Researcher: The target is a CVNH domain-containing protein from Hypocreales: MKYSAIILSAGLVATAAAKDVSVCKGTGFTECIPITSAWTCDNLESKDGRPFVSGKVTSWGSCDIFSKSGCTGISNTVDTDGWSKFPFDVLSIRC

The starting antibody Fv, numbered sequentially along each chain, is: VH: QVQLQESGPGLVKPSETLSLTCTVSGSSLDRYLWHWVRQPPGKGLEGLGVIVSEDHAYYNSALMSRVTISKDNSKSQVSLKMSSLTAADTAVYYCARFGRGPGLDVWGQGTTVTVSS VL: DIQMTQSPSSLSASLGDRVTISCSASQGIGNDLNWYQQKPDGTVKLLIYYASKLQSGVPSRFSGSGSGTDYTLTISSLQPEDIATYYCQQDYTYPWTFGGGTKLEIK

Predicted starting complex, target first:
């Protein structure tokens, strides 16, 4: 699938691996789709126009969630515990 | 165990600014939302606002010109400021956490504020 | 803002009775409806979230139902400790709003 690597000098390798996130159109983690995201901003596309209102990281760690496209607007974090209701509709994410 | 403790003045004069602090223990402020709610004597619960990020909150439409909510992660505190007080602002003031479940799953015990000359 | 209307405003019932409390929203709220209990000493706790989900530690005699604009809290067999005021609250859109409350007394 996606693999990302950032190589640092001095022998340390910092790998920015993609993370897996479930984003959902219903509260309480219902009607979900899987997303793979990394350090670059990913806009979340909703084919039926309904917003993403809950979600959680399904791999490890945390991601930043944003109320507008392009990782702008209001921001918060999402982790493996997730949000059974996001504090705002989420339009973009950056892991 | 998560505990919320409201603190502030019990008596305040009209036209002054109310400052309340909710001190949170047993929970980070991040990854939750924080609501201020009040209850005038003999009346129901009235939401004042919820802080949804470091620098953004949503407010009760009738009060939004007078209310500011902020948080300080380093002190584990959520604050309420309300300007231009009148006797109608006399109430018990609660802070509450919006849980991951969702819902306001932890409440403080409330602090009484009386606005009187 | 979404207006939340509770009925009745107060109610008396006997121990063991089935009690229902209604909450109506001024628009559809997608089951984003919570119920709270406020004891006479002022302490508040969450009973039901997302219209029908029972909060941890809440007795199973409490249940919630409804959809769209109309929601109901039910106590299947009233107990003495259920003397309280009950509030519904929508978290569908900001600002979050409460119903006017239902004061429950035991005969």

How does it sit?

Modeller: All structures and binding effects here come from computational prediction, not laboratory measurement. Heavy-chain CDR-H3 lies along the target loop around S84 and K85, flanked by the light chain, while CDR-H2 meets target I74 and N76.

Researcher: What do heavy-chain F98R and P102H do?

Modeller: F98 rests against target K85, and P102 grazes S84 and K85. Predicted affinity is much higher, so both edits are kept. R98 hydrogen-bonds to the K85 backbone, and H102 to target T27. Either new bond could contribute.

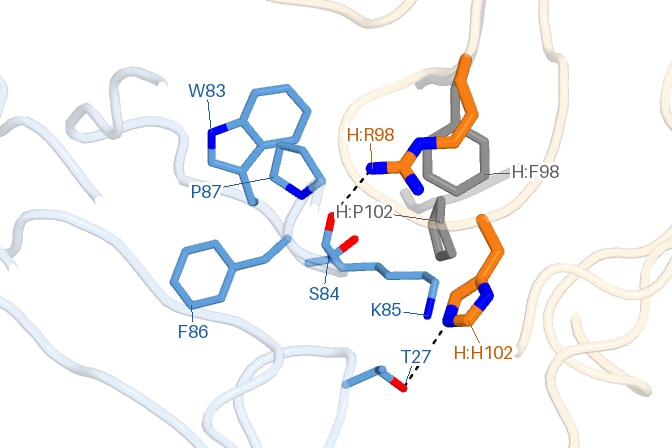
Heavy-chain F98R and P102H near target T27 and K85, with old side chains gray, new ones orange and target residues blue. These views use one predicted model apiece and draw its polar contacts as dashes; the description keeps to bonds found in a majority of the models.

Researcher: And heavy-chain G101E with H102P?

Modeller: G101 skims target S84 and K85, while H102 bonds to T27. The pair is predicted to be neutral and is not kept. E101 hydrogen-bonds to S84, perhaps offsetting the lost T27 bond.

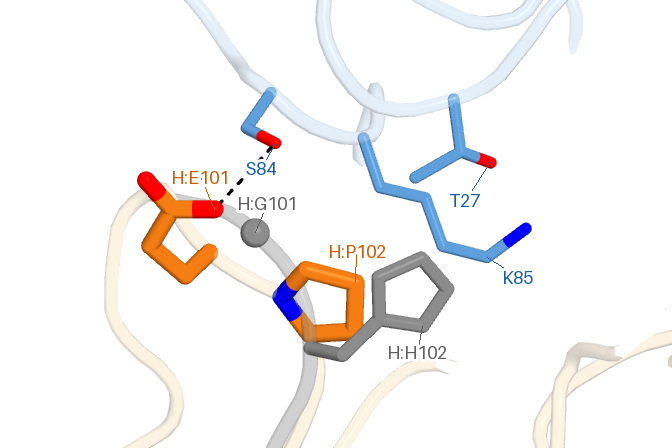
Heavy-chain G101E and H102P beside target T27, S84 and K85.

Researcher: What about heavy-chain R100I with light-chain Y92W?

Modeller: R100 pairs with target D79, lies against W83 and bonds to the loop backbone; Y92 brushes K85. The calculation strongly disfavors this variant and finds no reliable pose. Losing arginine's polar contacts may matter, as may tryptophan's bulk.

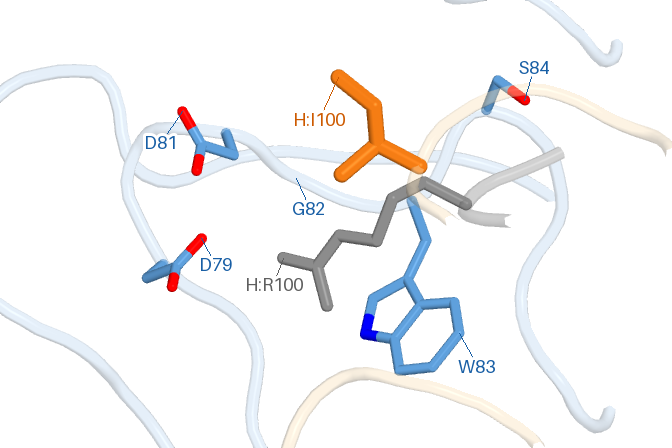
Heavy-chain R100I near target D79, G82 and W83.

Researcher: Heavy-chain H56V with light-chain D91E?

Modeller: H56 touches target I74, and D91's backbone bonds to K85. This scores far below the best design so far. Both contacts persist, but heavy-chain R98 and R100 lose hydrogen bonds, suggesting an indirect disturbance of CDR-H3.

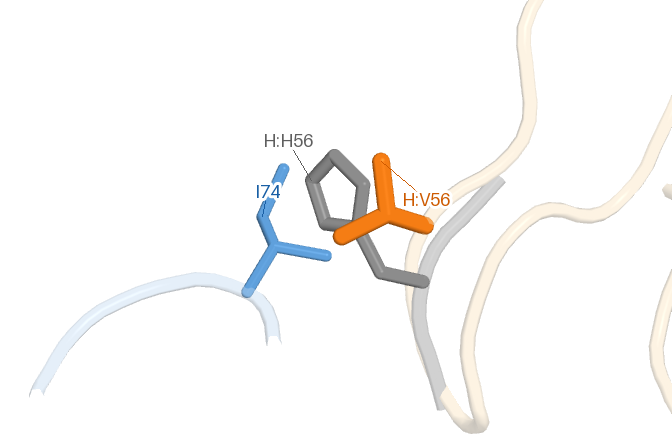
Heavy-chain H56V beside target I74.

Researcher: How do heavy-chain L33Y and G101N fare?

Modeller: L33 nestles against target W83 and P87; G101 hardly reaches the loop. They are predicted to weaken binding greatly, and the pose is uncertain. Tyrosine may be too large for leucine's space.

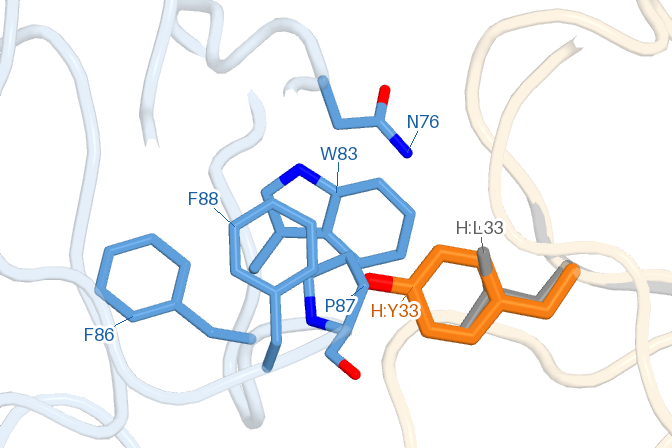
Heavy-chain L33Y overlaid on the earlier pose, near target W83 and P87.

Researcher: Heavy-chain G101R with light-chain Y50K?

Modeller: G101 sits near target K85, and Y50 grazes T27. Predicted affinity is far lower, with no dependable pose. Added positive charges might repel K85.

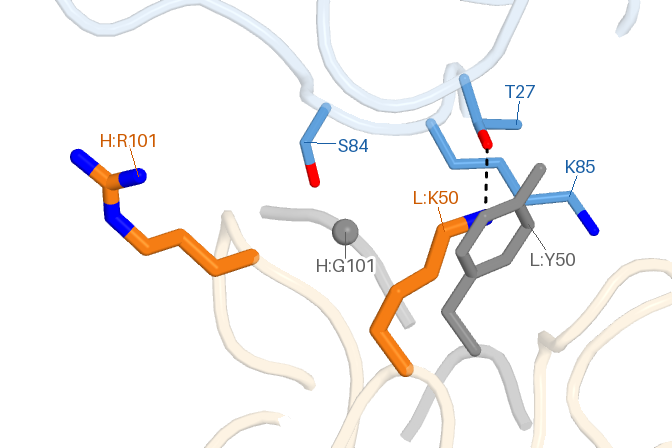
Heavy-chain G101R and light-chain Y50K near target T27 and K85.

Researcher: What if heavy-chain H102P comes with G99P?

Modeller: H102 bonds to target T27, and G99 brushes W83. The calculation favors the pair, and both carry forward. P102 lies against T27 and K85. Heavy-chain R98 gains a bond to target F86's backbone, and light-chain D32 to T27, although heavy-chain R100 loses its D79 salt bridge. The prolines may stiffen CDR-H3 in a suitable shape.

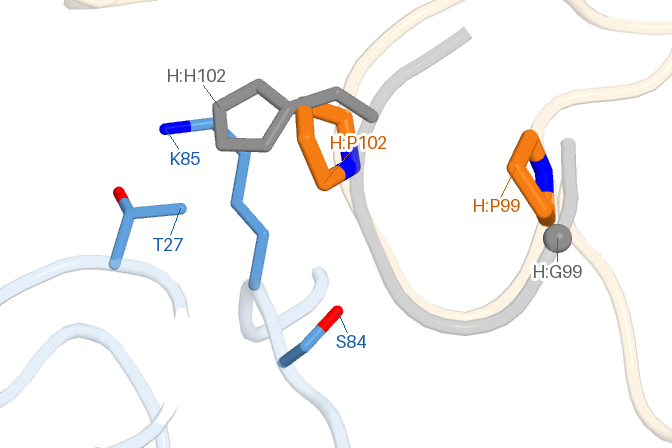
Heavy-chain G99P and H102P with target T27, S84 and K85.

Researcher: Heavy-chain Y58P and R100L?

Modeller: Y58 covers target I74 and F88; R100 bonds to the T77 and G82 backbones. The variant is predicted to be strongly deleterious. P58 makes no lasting contact, while L100 keeps its backbone pairing and W83 contact but cannot form side-chain hydrogen bonds. Both losses plausibly matter.

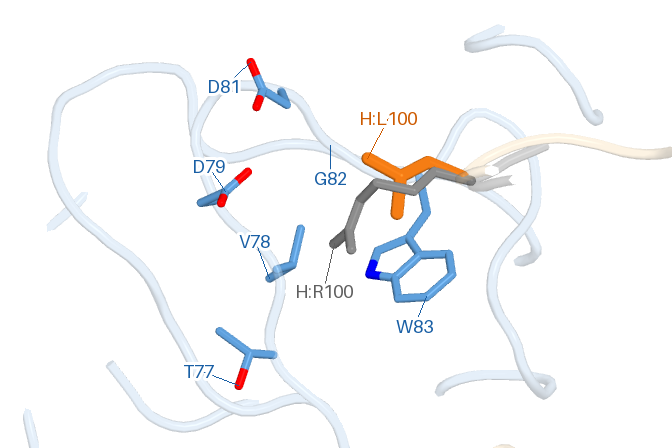
Heavy-chain R100L near target T77, G82 and W83.

Researcher: Heavy-chain R31K with light-chain D32L?

Modeller: R31 forms salt bridges with target D79 and D81; D32 pairs with K85 and bonds to T27. Predicted affinity is lower. K31 keeps its bridges, but L32 offers only nonpolar contact, and heavy-chain R98 loses its hold. The missing acid is the likelier cause.

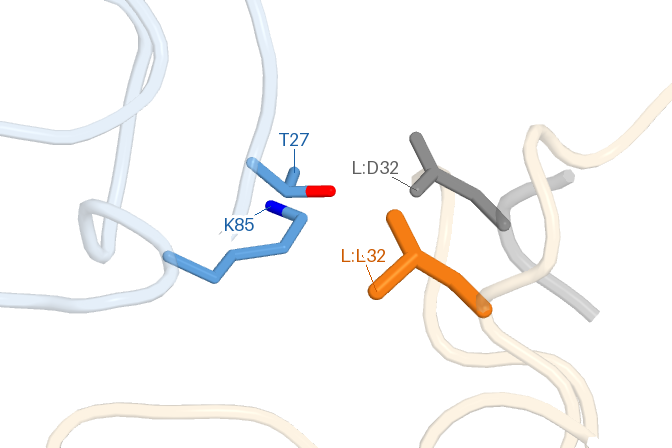
Light-chain D32L beside target T27 and K85.

Researcher: And heavy-chain H56F with light-chain D32V?

Modeller: H56 meets target I74, and D32 engages T27 and K85. The calculation strongly disfavors this. F56 still touches I74, but the K85 salt bridge goes and heavy-chain R98 again disengages, suggesting that D32 helps organize this patch.

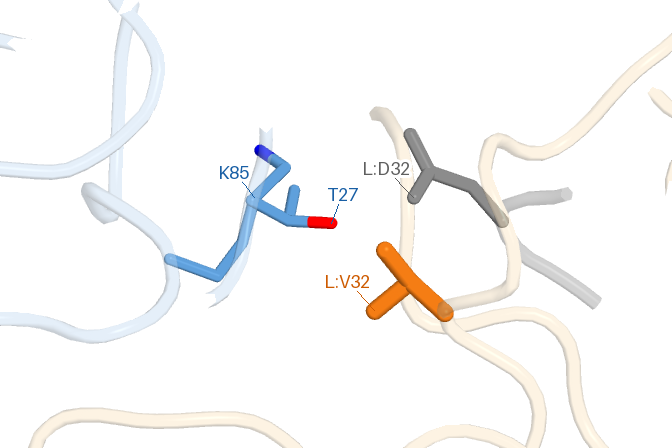
Light-chain D32V beside target T27 and K85.

Researcher: Heavy-chain V52D and H56W?

Modeller: V52 touches target P87 and bonds through its backbone to N76; H56 leans on I74. Predicted affinity is much lower. W56 retains I74 and neighbors pick up N76, but D52 loses both of valine's interactions. A charge probably suits the nonpolar P87 surface poorly.

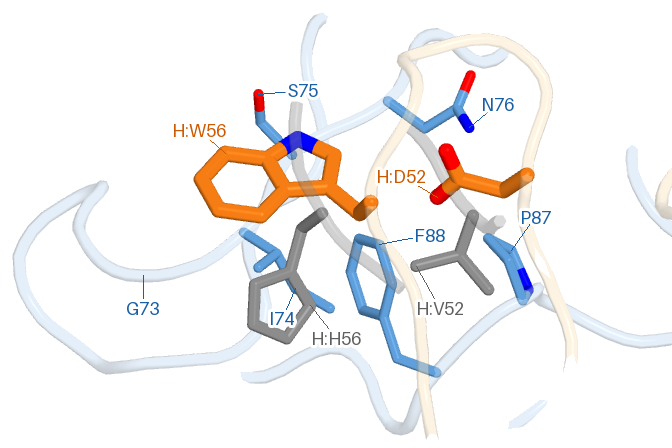
Heavy-chain V52D and H56W near target I74, N76 and P87.

Researcher: What happens with heavy-chain R31P and Y58R?

Modeller: R31 pairs with target D79 and D81, and Y58 covers I74 and F88. This scores below the best design so far. Both replacements make only glancing contact, and heavy-chain R100 regaining D79 apparently cannot compensate.

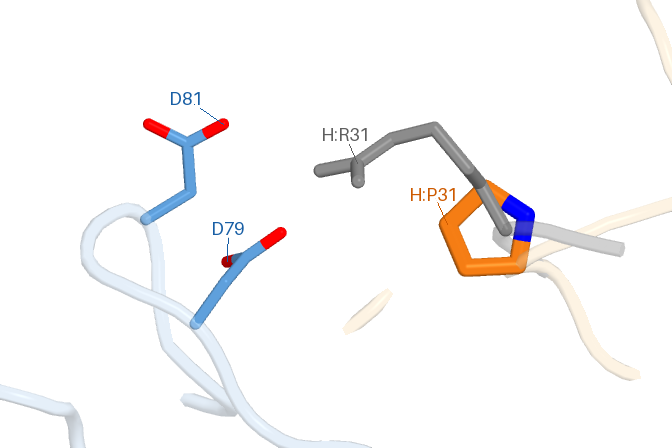
Heavy-chain R31P near target D79 and D81.

Researcher: Heavy-chain R31K with L33P?

Modeller: R31 holds those same target aspartates; L33 contacts W83 and P87. Predicted affinity is about unchanged, and neither edit is kept. K31 loses the bridges here, while P33 retains W83. Heavy-chain R100 takes up D79, possibly cushioning the loss.

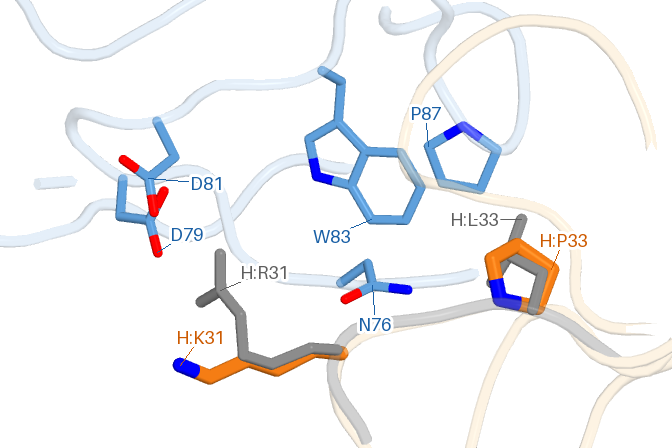
Heavy-chain R31K and L33P near target D79, D81, W83 and P87.

Researcher: Light-chain Y50F and Y94G?

Modeller: Y50 touches target T27; Y94 rests on P87 and bonds to its backbone. The pair is predicted to weaken binding. F50 preserves its contact while G94 loses P87, making Y94G the likelier cause.

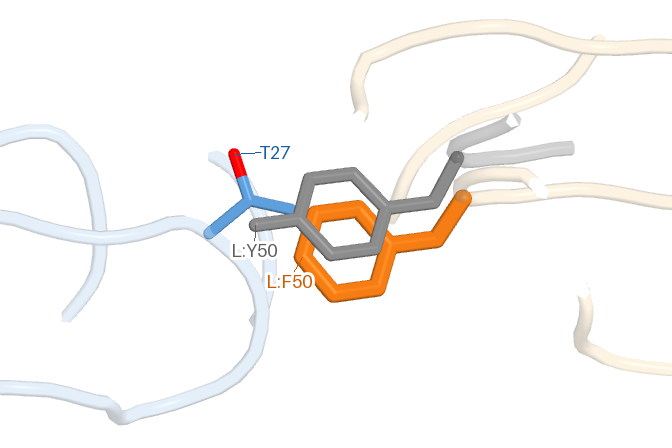
Light-chain Y50F beside target T27.

Researcher: Heavy-chain R31F and R100V?

Modeller: R31 engages the target aspartates, and R100 the loop backbone and W83. The edits are predicted to be highly deleterious, leaving no trustworthy pose. Nonpolar side chains probably cannot satisfy this acidic, polar patch.

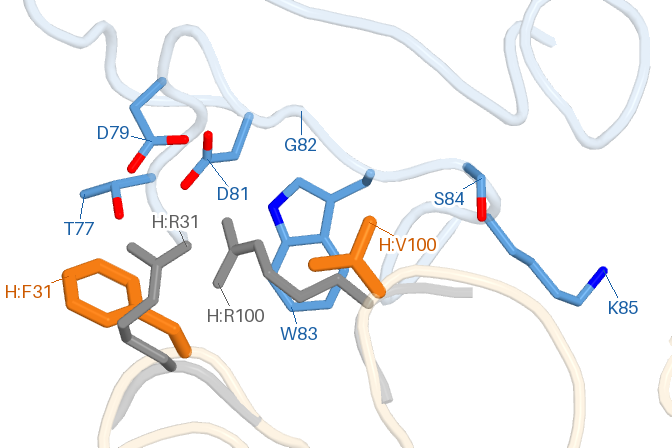
Heavy-chain R31F and R100V overlaid on the earlier pose, near target D79, D81 and W83.

Researcher: How about heavy-chain R98E and P99S?

Modeller: R98 bonds to the target K85 and F86 backbones; P99 skims W83. This scores far below the best design so far. Neither replacement keeps a stable contact, and the pose moves. Glutamate cannot donate arginine's hydrogen bonds, and serine may loosen the loop.

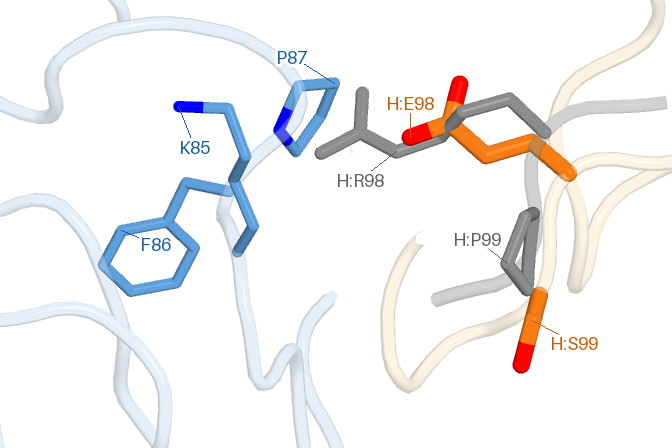
Heavy-chain R98E and P99S near target K85, F86 and P87.

Researcher: Heavy-chain S53R with light-chain D32K?

Modeller: S53 grazes target I74 and S75, while D32 pairs with K85. Predicted affinity is far lower, and placement is uncertain. Reversing the charge beside K85 probably causes repulsion, though R53 could also interfere.

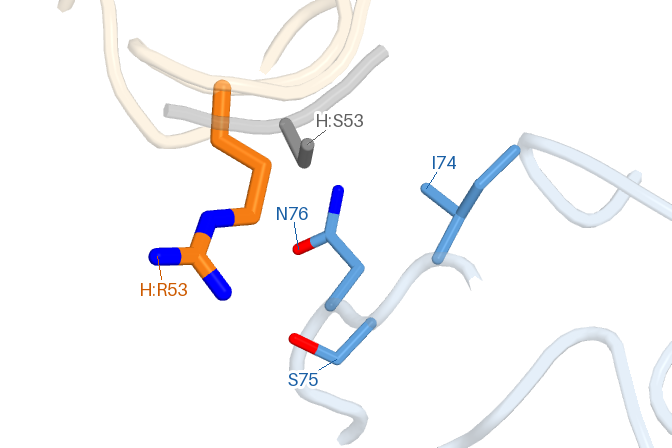
Heavy-chain S53R overlaid on the earlier pose, near target I74, S75 and N76.

Researcher: Heavy-chain G101E with light-chain D91T?

Modeller: G101 brushes target S84 and K85; D91 touches K85 and bonds to it through its backbone. The pair is predicted to be beneficial and is kept. T91 retains that bond, E101 only grazes S84, and heavy-chain R100 regains D79, while heavy-chain R98 loses F86. These contacts do not clearly explain the gain.

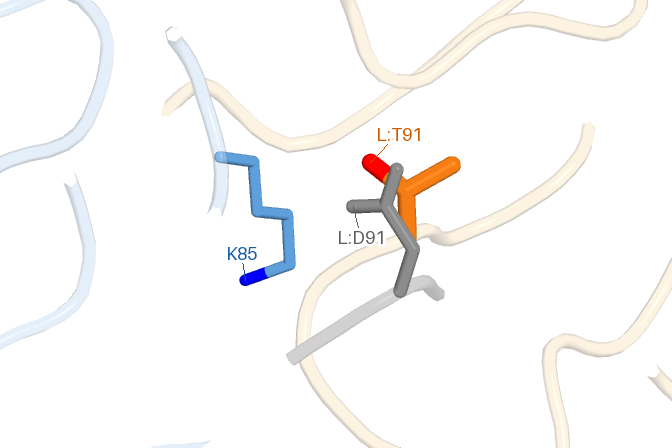
Light-chain D91T beside target K85.

Researcher: Which design is best overall?

Modeller: The one carrying heavy-chain F98R, G99P and G101E with light-chain D91T; heavy-chain position 102 is proline again. It scores far above the start, with a confidently predicted interface: VH: QVQLQESGPGLVKPSETLSLTCTVSGSSLDRYLWHWVRQPPGKGLEGLGVIVSEDHAYYNSALMSRVTISKDNSKSQVSLKMSSLTAADTAVYYCARRPREPGLDVWGQGTTVTVSS VL: DIQMTQSPSSLSASLGDRVTISCSASQGIGNDLNWYQQKPDGTVKLLIYYASKLQSGVPSRFSGSGSGTDYTLTISSLQPEDIATYYCQQTYTYPWTFGGGTKLEIK

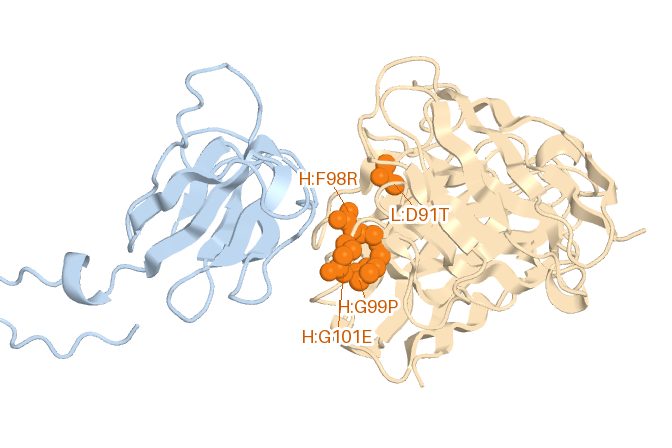
The final complex, with the target pale blue, the binder pale orange and side chains differing from the start as orange spheres.

Researcher: What does this target want from a binder?

Modeller: The predictions favor hydrogen bonds to its backbone from G82 to P87, supplied by heavy-chain R98 and R100 in a proline-containing CDR-H3, and by light-chain Y94. They favor complementary charges: heavy-chain arginines near target D79 and D81, and light-chain D32 near K85, although that salt bridge is not evident in the final design. Around target I74, W83 and P87, they favor keeping the nonpolar and ring side chains of heavy-chain L33, V52, H56 and Y58, with proline tolerated at 33 in one pairing.

They argue against nonpolar replacements for heavy-chain R100 or light-chain D32, acids at heavy-chain 52 or 98, lysine at light-chain 32 or 50, and removing the ring at heavy-chain 58 or light-chain 94. Because the edits come in pairs, each single-position preference remains an inference.